Engineer: The target is an AraC-type DNA-binding protein from Actinomycetes: MAARPEAVADGADETALDLLRALLTGGAPPLFAAKDYIDRHLGDHELSPARVAAVVGMSARHLGRLFAAEGDTPGRYVLRRRLARARRELADPATRHRTIADIAHRWGFASHAHFTRVFRAEYGHPPTDLR

The starting nanobody is: QVQLQESGGGLVQPGGSLRLSCAASGTDFSLPDAGWYRQAPGKERELVASIDYLGSTFYAESVEGRFTISRDNVKNTLYLQMNSLKPEDTAMYYCRDLLRGSWGQGTQVTVSS

Predicted complex (target, then binder):
């Protein structure tokens, strides 16, 4: 049994009601489940919006709408996450022995050349600058 | 830098079709997250359709079912197929690289009887 501080008791809004419903049902919000699946499968070259939607039990259109509510899209989220993971690995001294091509492939990029182009577009410099 | 050039606009009758193309060129030619916007005279620029890194598409309600966005990664070209055109589709259409935020020069689409 845990002591609880005084909750803000005033009006419920849609966000507060959604959170309460999730607590009472033990379910995770659907968008969180989709992001969790994506984050666990970033290295899967077959990752697709259709697969994510199927895994979390919704249509690809519904999945797109959930991401759109945050100003995002499924593929934009995947790209951003893959680039962030690759960037972190490039900058980590513990992984300096890995080639840029190996890091790109590990995180789901189809080729070193493609990775370099999207990396530069996102960060404004080539991956080699982190080495 | 990516440079974007639209083409395929023109004058068309209601119910007609047009296919817009956006060619990307420069030292970096990937368009992993891209879209089409339009701006009618006196109105704000609005998103019409987009396609993301994994091929997920979005369409404005006013064009859903009539317009189709697609991408050719070999040619590095973005397309917008516009069918069943209406006078309210009249606008300057712009291609946008959504990763970099870059815009094309625009191509005019005019739908009138």
């Amino acid at each position: 049994m845990a002591a609880r501080p005084e909750a803000v008791a005033d009006g419920a809004d849609e966000t507060a009601l959604d959170l309460l419903r999730a607590l009472l049902t033990g379910g995770a919000p659907p968008l969180f489940a989709a992001k969790d699946y994506i984050d666990r499968h970033l290295g899967d070259h077959e990752l697709s919006p259709a697969r994510v939607a199927a895994v979390v039990g919704m249509s690809a259109r519904h999945l797109g709408r959930l991401f759109a509510a945050e100003g995002d899209t499924p593929g934009r989220y995947v790209l951003r996450r893959r680039l962030a993971r690759a960037r972190r690995e490039l900058a980590d001294p513990a992984t300096r022995h890995r080639t840029i091509a190996d890091i790109a492939h590990r995180w789901g990029f189809a080729s070193h050349a493609h990775f370099t182009r999207v990396f530069r577009a996102e960060y404004g410099h080539p991956p080699t600058d982190l080495r | 830098q990516v440079q974007l050039q639209e083409s395929g606009g023109g004058l068309v009758q209601p119910g007609g079709s047009l296919r817009l193309s956006c060619a990307a060129s420069g030292t970096d030619f990937s368009l992993p997250d891209a879209g089409w916007y339009r701006q009618a005279p006196g109105k704000e620029r609005e998103l019409v359709a987009s396609i993301d890194y994994l091929g997920s598409t979005f369409y404005a309600e006013s064009v859903e079912g009539r317009f189709t966005i697609s991408r050719d990664n070999v040619k590095n070209t973005l397309y917008l197929q516009m069918n069943s055109l209406k006078p309210e589709d009249t606008a300057m259409y712009y291609c946008r690289d959504l990763l970099r935020g870059s815009w094309g020069q625009g191509t005019q689409v005019t739908v009138s009887s």

Where do they meet?

Analyst: On a mostly helical target surface. Numbering each chain sequentially, the binder's CDR2 places D52, Y53 and L54 around target G75. In CDR1, D33 pairs with target R76, P32 rests on L79 and V118, and D28 and S30 lie against R117. CDR3's L99 and R100 meet target A121, and framework E64 pairs with R61. All structures and outcomes here are computed predictions, with nothing measured in a lab.

Engineer: What do L99I and R100K do in CDR3?

Analyst: They make a far poorer predicted binder. I99 still meets target A121, but K100 loses arginine's hold on it, while binder S56 settles against target P74. Even conservative swaps change shape and reach, which may matter here.

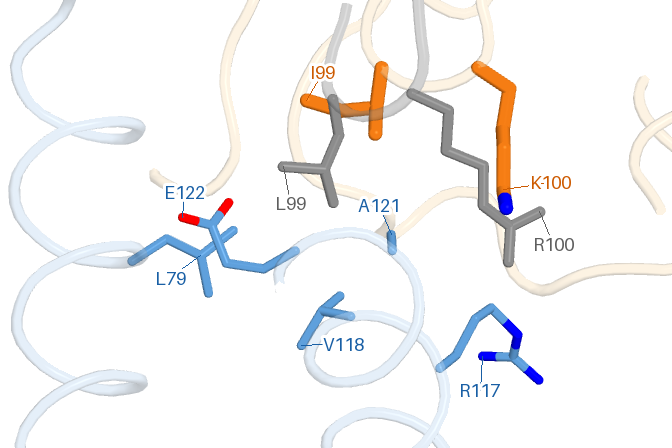
L99I and R100K near target V118, A121 and E122, with old side chains gray, new ones orange and target residues blue. Dashes in these pictures mark polar contacts in a single prediction; some don't hold up in repeat predictions, and the text doesn't count them.

Engineer: And Y53F with S56T?

Analyst: This mutant is a much poorer predicted binder, with no reliable placement on the target. Y53 lies across target G75, V78 and L79 and hydrogen-bonds to R82, whereas S56 only grazes P49 and P74. Losing tyrosine's hydroxyl is a plausible cause, though S56T may contribute.

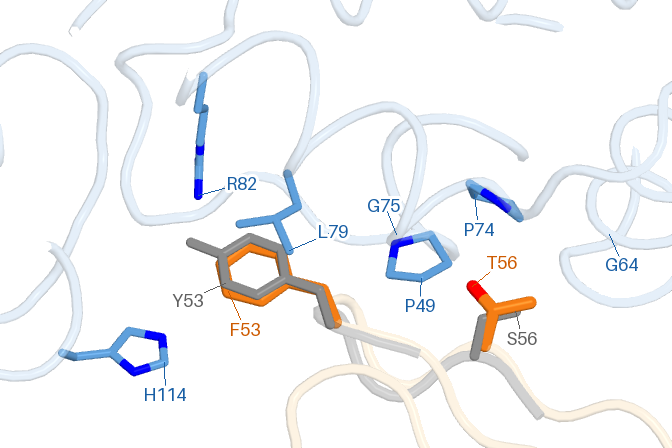
Y53F and S56T with target P49, P74, L79 and R82.

Engineer: How about D28E and L99Y?

Analyst: The predicted binder is far poorer. Y99 keeps target A121, adds L79, and hydrogen-bonds to E122 and the V118 backbone. However, E28 only skims target R117, and binder R100 loses A121. Those losses may outweigh the new bonds, but the contacts don't settle it.

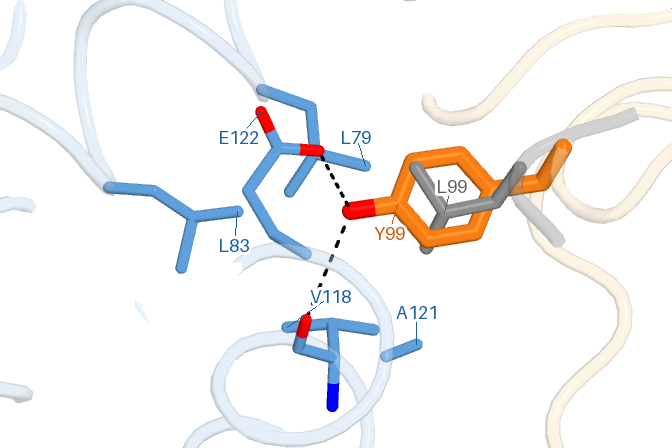
L99Y among target L79, V118, A121 and E122.

Engineer: What happens with D28N and D52F?

Analyst: It is a poorer predicted binder, and it docks differently. D52 hydrogen-bonds to target T73 and the G75 backbone. A phenyl ring cannot do that, and F52 instead lies against G71, D72 and R80. N28 also loses target R117.

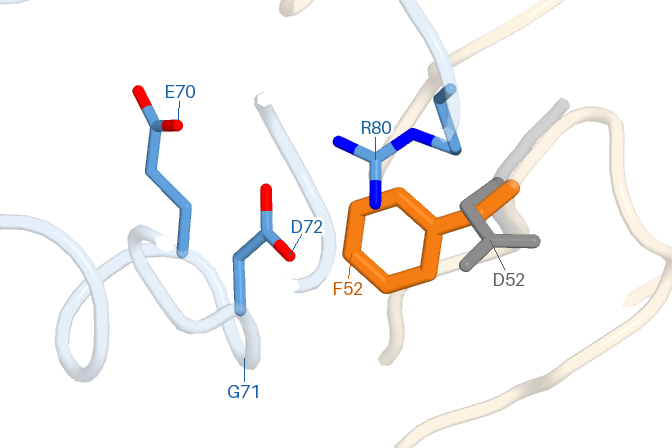
D52F near target G71, D72 and R80, with the old binder laid onto the mutant's pose.

Engineer: Suppose the edits are F29H and L54H.

Analyst: That gives a far poorer predicted binder, whose position is uncertain. F29 only brushes target R117, but L54 sits against P49, G75 and V78. A polar histidine probably suits that nonpolar patch less well.

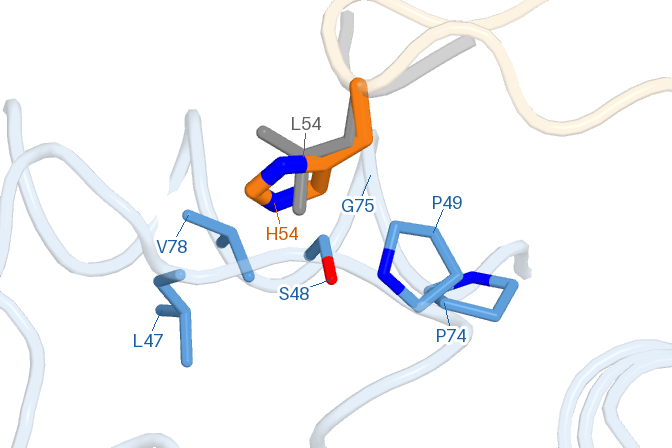
L54H overlaid on the working design's pose, beside target P49, G75 and V78.

Engineer: What about Y53F with L54G?

Analyst: Again a much poorer predicted binder, with no dependable pose. It lacks both the hydroxyl available to target R82 and the leucine side chain covering P49 and V78, and either loss could be responsible.

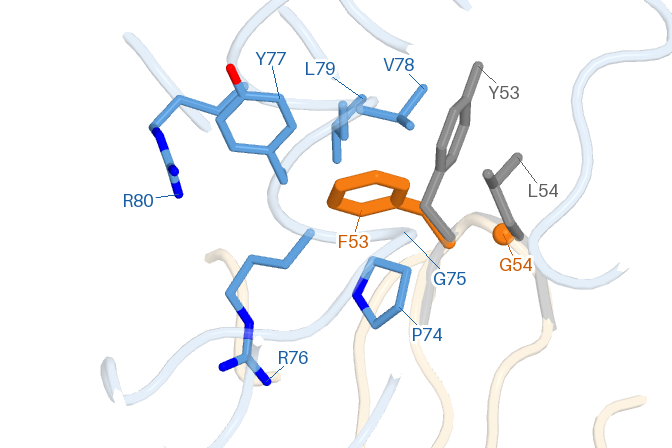
Y53F and L54G overlaid on the working design's pose, near target G75, V78 and L79.

Engineer: And D52T plus Y53S?

Analyst: A far poorer predicted binder, which finds no clear seat. Both new residues can hydrogen-bond, but threonine lacks aspartate's carboxylate, and serine is probably too short to cover target L79 or reach R82.

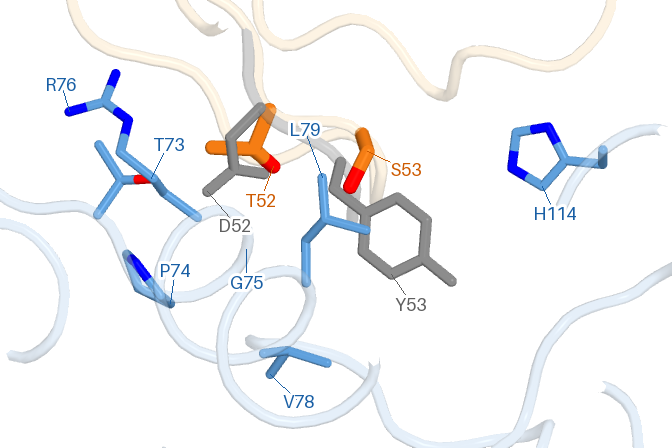
D52T and Y53S overlaid on the working design's pose, near target T73, G75 and L79.

Engineer: How do D52H and Y53N fare at the same positions?

Analyst: They also yield a far poorer predicted binder, with no trustworthy contacts to inspect. Polarity alone seems insufficient to replace aspartate's bonds at target T73 and G75 together with tyrosine's broad ring.

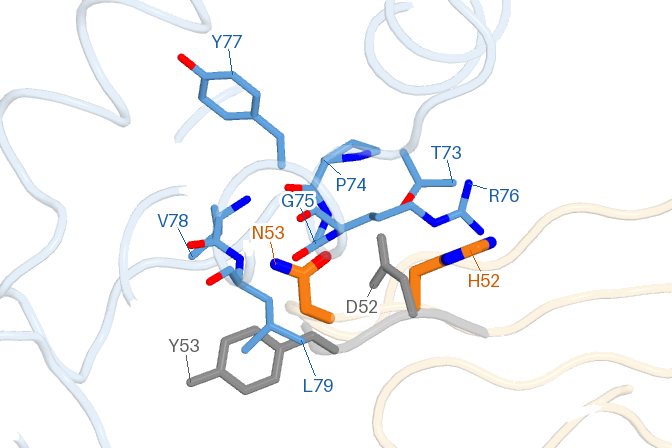
D52H and Y53N overlaid on the working design's pose, near target T73, G75 and V78.

Engineer: Back in CDR3, what of L98I and L99G?

Analyst: The mutant is a poorer predicted binder. Binder position 98 grazes target R76 either way, while G99 has no side chain and loses A121. That missing nonpolar contact is the likelier cause.

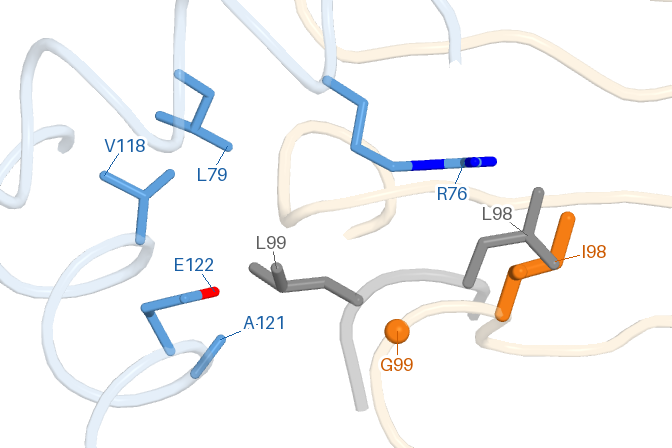
L98I and L99G with target R76, V118 and A121.

Engineer: What comes of P32W and L54A?

Analyst: A much poorer predicted binder, without a settled pose. Compact P32 fits against target L79 and V118, where tryptophan may crowd the interface or alter the loop. Alanine meanwhile offers target P49 and V78 less surface than leucine does.

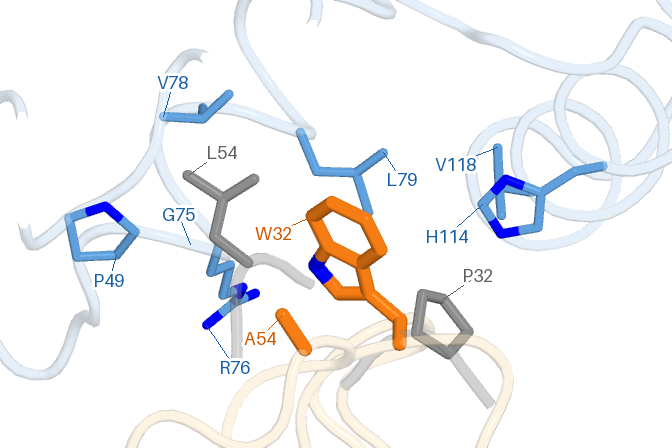
P32W and L54A with target P49, V78, L79 and V118.

Engineer: And Y53R with L98S?

Analyst: This predicted binder is far poorer too, and cannot be placed reliably. Arginine would put a positive charge near target R82, tyrosine's hydrogen-bond partner, so repulsion is possible. L98 has little target contact to lose, but its edit could still matter.

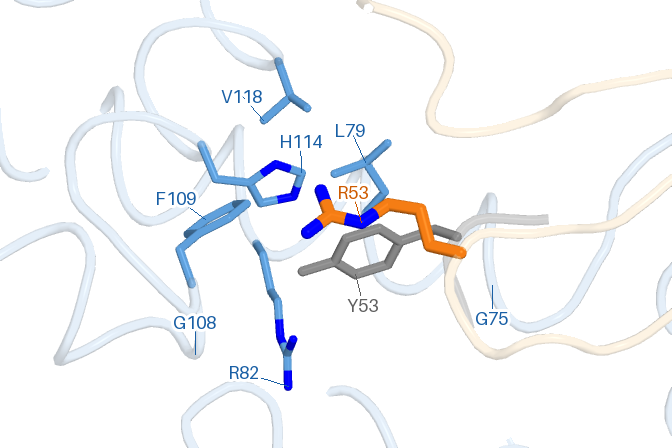
Y53R overlaid on the working design's pose, near target L79, R82 and F109.

Engineer: What do D28R and S30W do in CDR1?

Analyst: They give a comparable predicted binder, so the starting sequence remains the working design. R28 only skims target R117, and W30 lies on H114 and V118 instead of R117. Binder S56 gains target P74 and L99 gains V118, while P32 loses L79. The gains and losses may cancel.

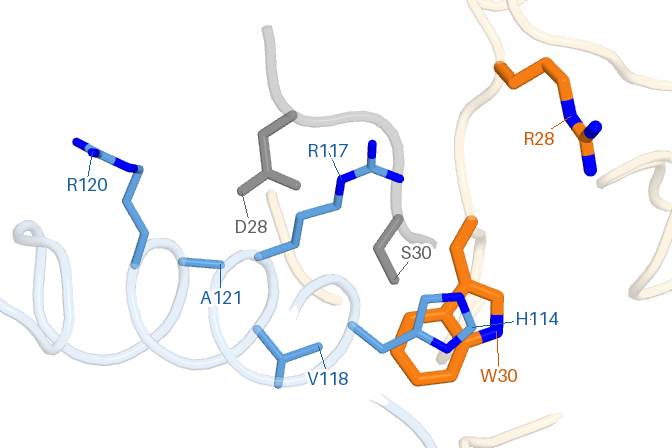
D28R and S30W with target H114, R117 and V118.

Engineer: How about P32A and L54Y?

Analyst: That is a far poorer predicted binder, with no convincing pose. Alanine removes the proline ring that meets target L79 and V118, and tyrosine may be too bulky by P49 and V78. Smaller, polar and larger replacements for L54 all fare badly, suggesting a specific fit, though each comes with another edit.

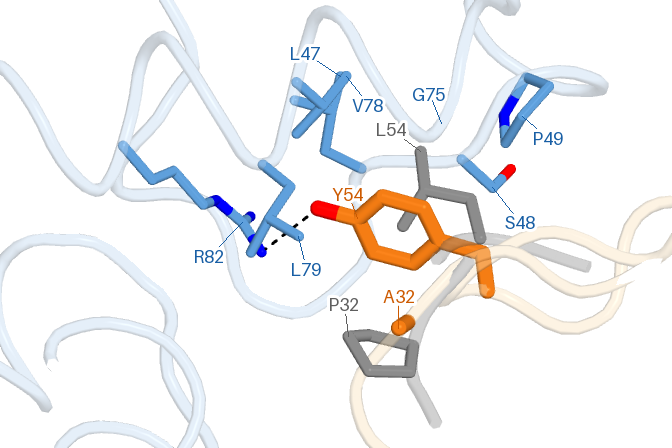
P32A and L54Y with target P49, V78 and L79.

Engineer: And F29K with L98I?

Analyst: This is a better predicted binder, and it becomes the working design with both edits. The contacts don't explain why: K29 has no stable target partner where F29 brushed R117, I98 still grazes R76, and binder P32 loses L79. Since L98I also accompanies L99G, the result adds suspicion that glycine hurts that earlier mutant.

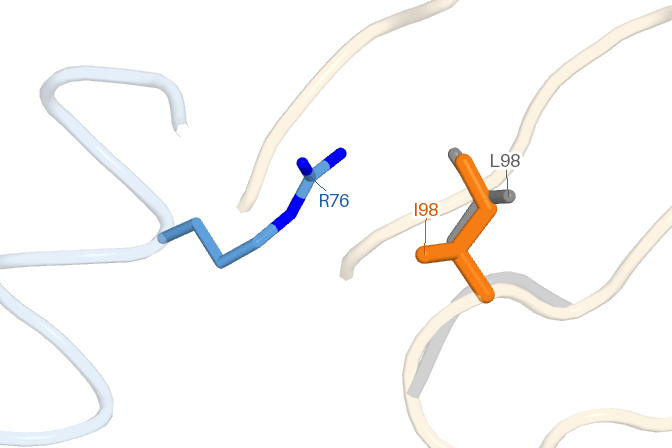
L98I beside target R76.

Engineer: From there, what do D52L and L99I do?

Analyst: They produce a far poorer predicted binder of uncertain placement. Leucine is roughly aspartate's size, but its side chain cannot hydrogen-bond to target T73 or G75. In the working design, L99 now touches target L79, V118 and A121, a fit that isoleucine's different branching may disturb.

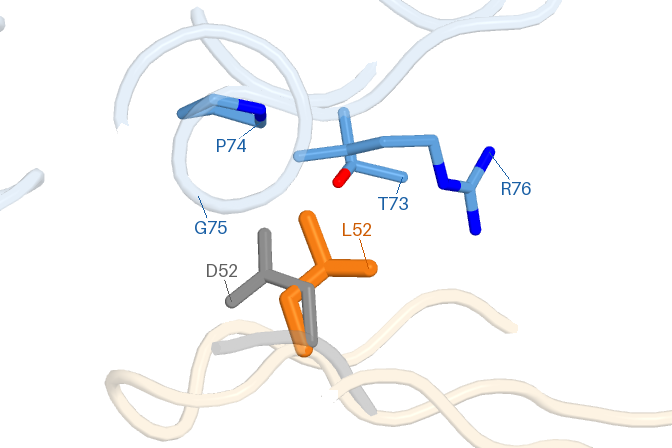
D52L overlaid on the working design's pose, beside target T73 and G75.

Engineer: What about D33L and D52E?

Analyst: The result is a much poorer predicted binder, with no reliable docking. Leucine cannot keep D33's salt bridge to target R76. Glutamate preserves D52's charge, but its extra length may misalign the bonds to target T73 and G75. The two effects can't be separated.

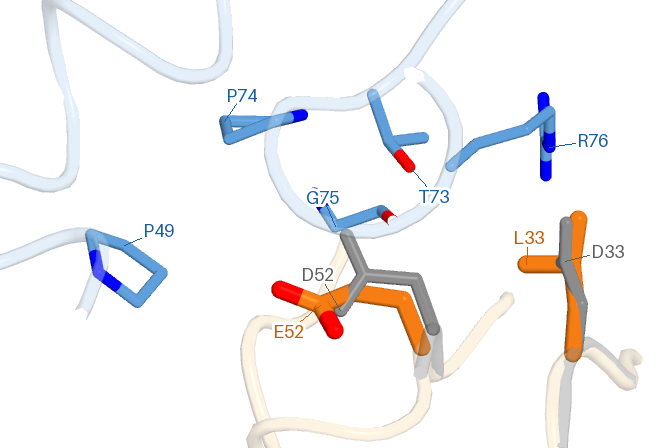
D33L and D52E overlaid on the working design's pose, near target T73, G75 and R76.

Engineer: And S30D with S56M?

Analyst: They make a better predicted binder, and both join the working design. Where S30 only brushes target R117, D30 forms a salt bridge with it and hydrogen-bonds to H114. Where S56 grazes target P49 and P74, the longer, flexible M56 nestles against both, plus A60 and G64. Charge pairing and added nonpolar contact could each help, and neither is isolated.

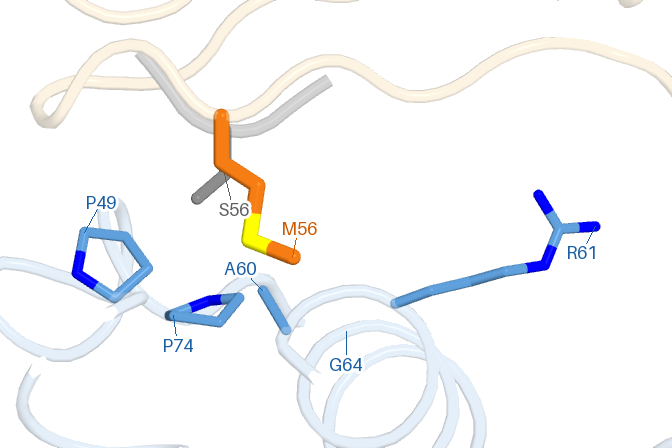
S56M among target P49, A60, G64 and P74.

Engineer: Which design is best overall?

Analyst: The one carrying F29K, S30D, S56M and L98I. It is a far better predicted binder than the start, with a confidently modelled interface: QVQLQESGGGLVQPGGSLRLSCAASGTDKDLPDAGWYRQAPGKERELVASIDYLGMTFYAESVEGRFTISRDNVKNTLYLQMNSLKPEDTAMYYCRDILRGSWGQGTQVTVSS

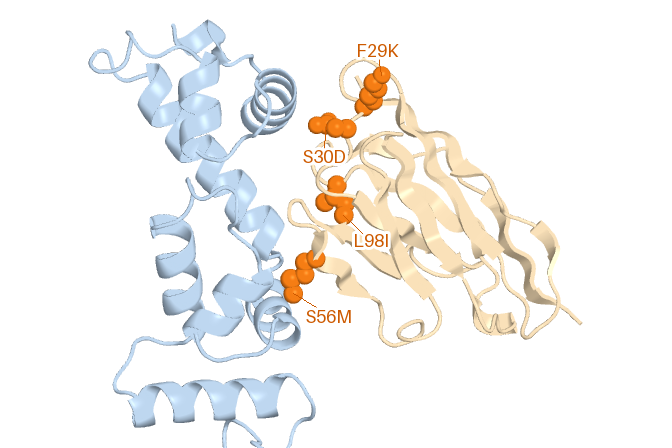
The whole final complex, with the target pale blue, the binder pale orange and side chains that differ from the start as orange spheres.

Engineer: So what does this target want from a binder?

Analyst: The predictions favor a closely fitted CDR2 around target G75, whose lack of a side chain leaves the backbone accessible. That means a short hydrogen-bond acceptor, D52, for T73 and that backbone; a ring with a hydroxyl, Y53, for V78, L79 and R82; and a medium nonpolar residue, L54, for P49 and V78. Binder M56 extends the nonpolar contact, F58 rests on target G64 and T73, and P32 and L99 cover V118, with L99 and R100 meeting A121.

Around that core, they favor acidic binder residues facing target arginines: D33 with R76, D30 with R117, E64 with R61 and, in the final model, D28 with R120. Positions 28 and 30 have some latitude, since arginine and tryptophan are tolerated together there.

They disfavor replacing binder residues 52 to 54, even conservatively, and every mutant altering P32, D33, L99 or R100 is also a poorer predicted binder. Because the edits come in pairs, these preferences for individual positions remain inferences.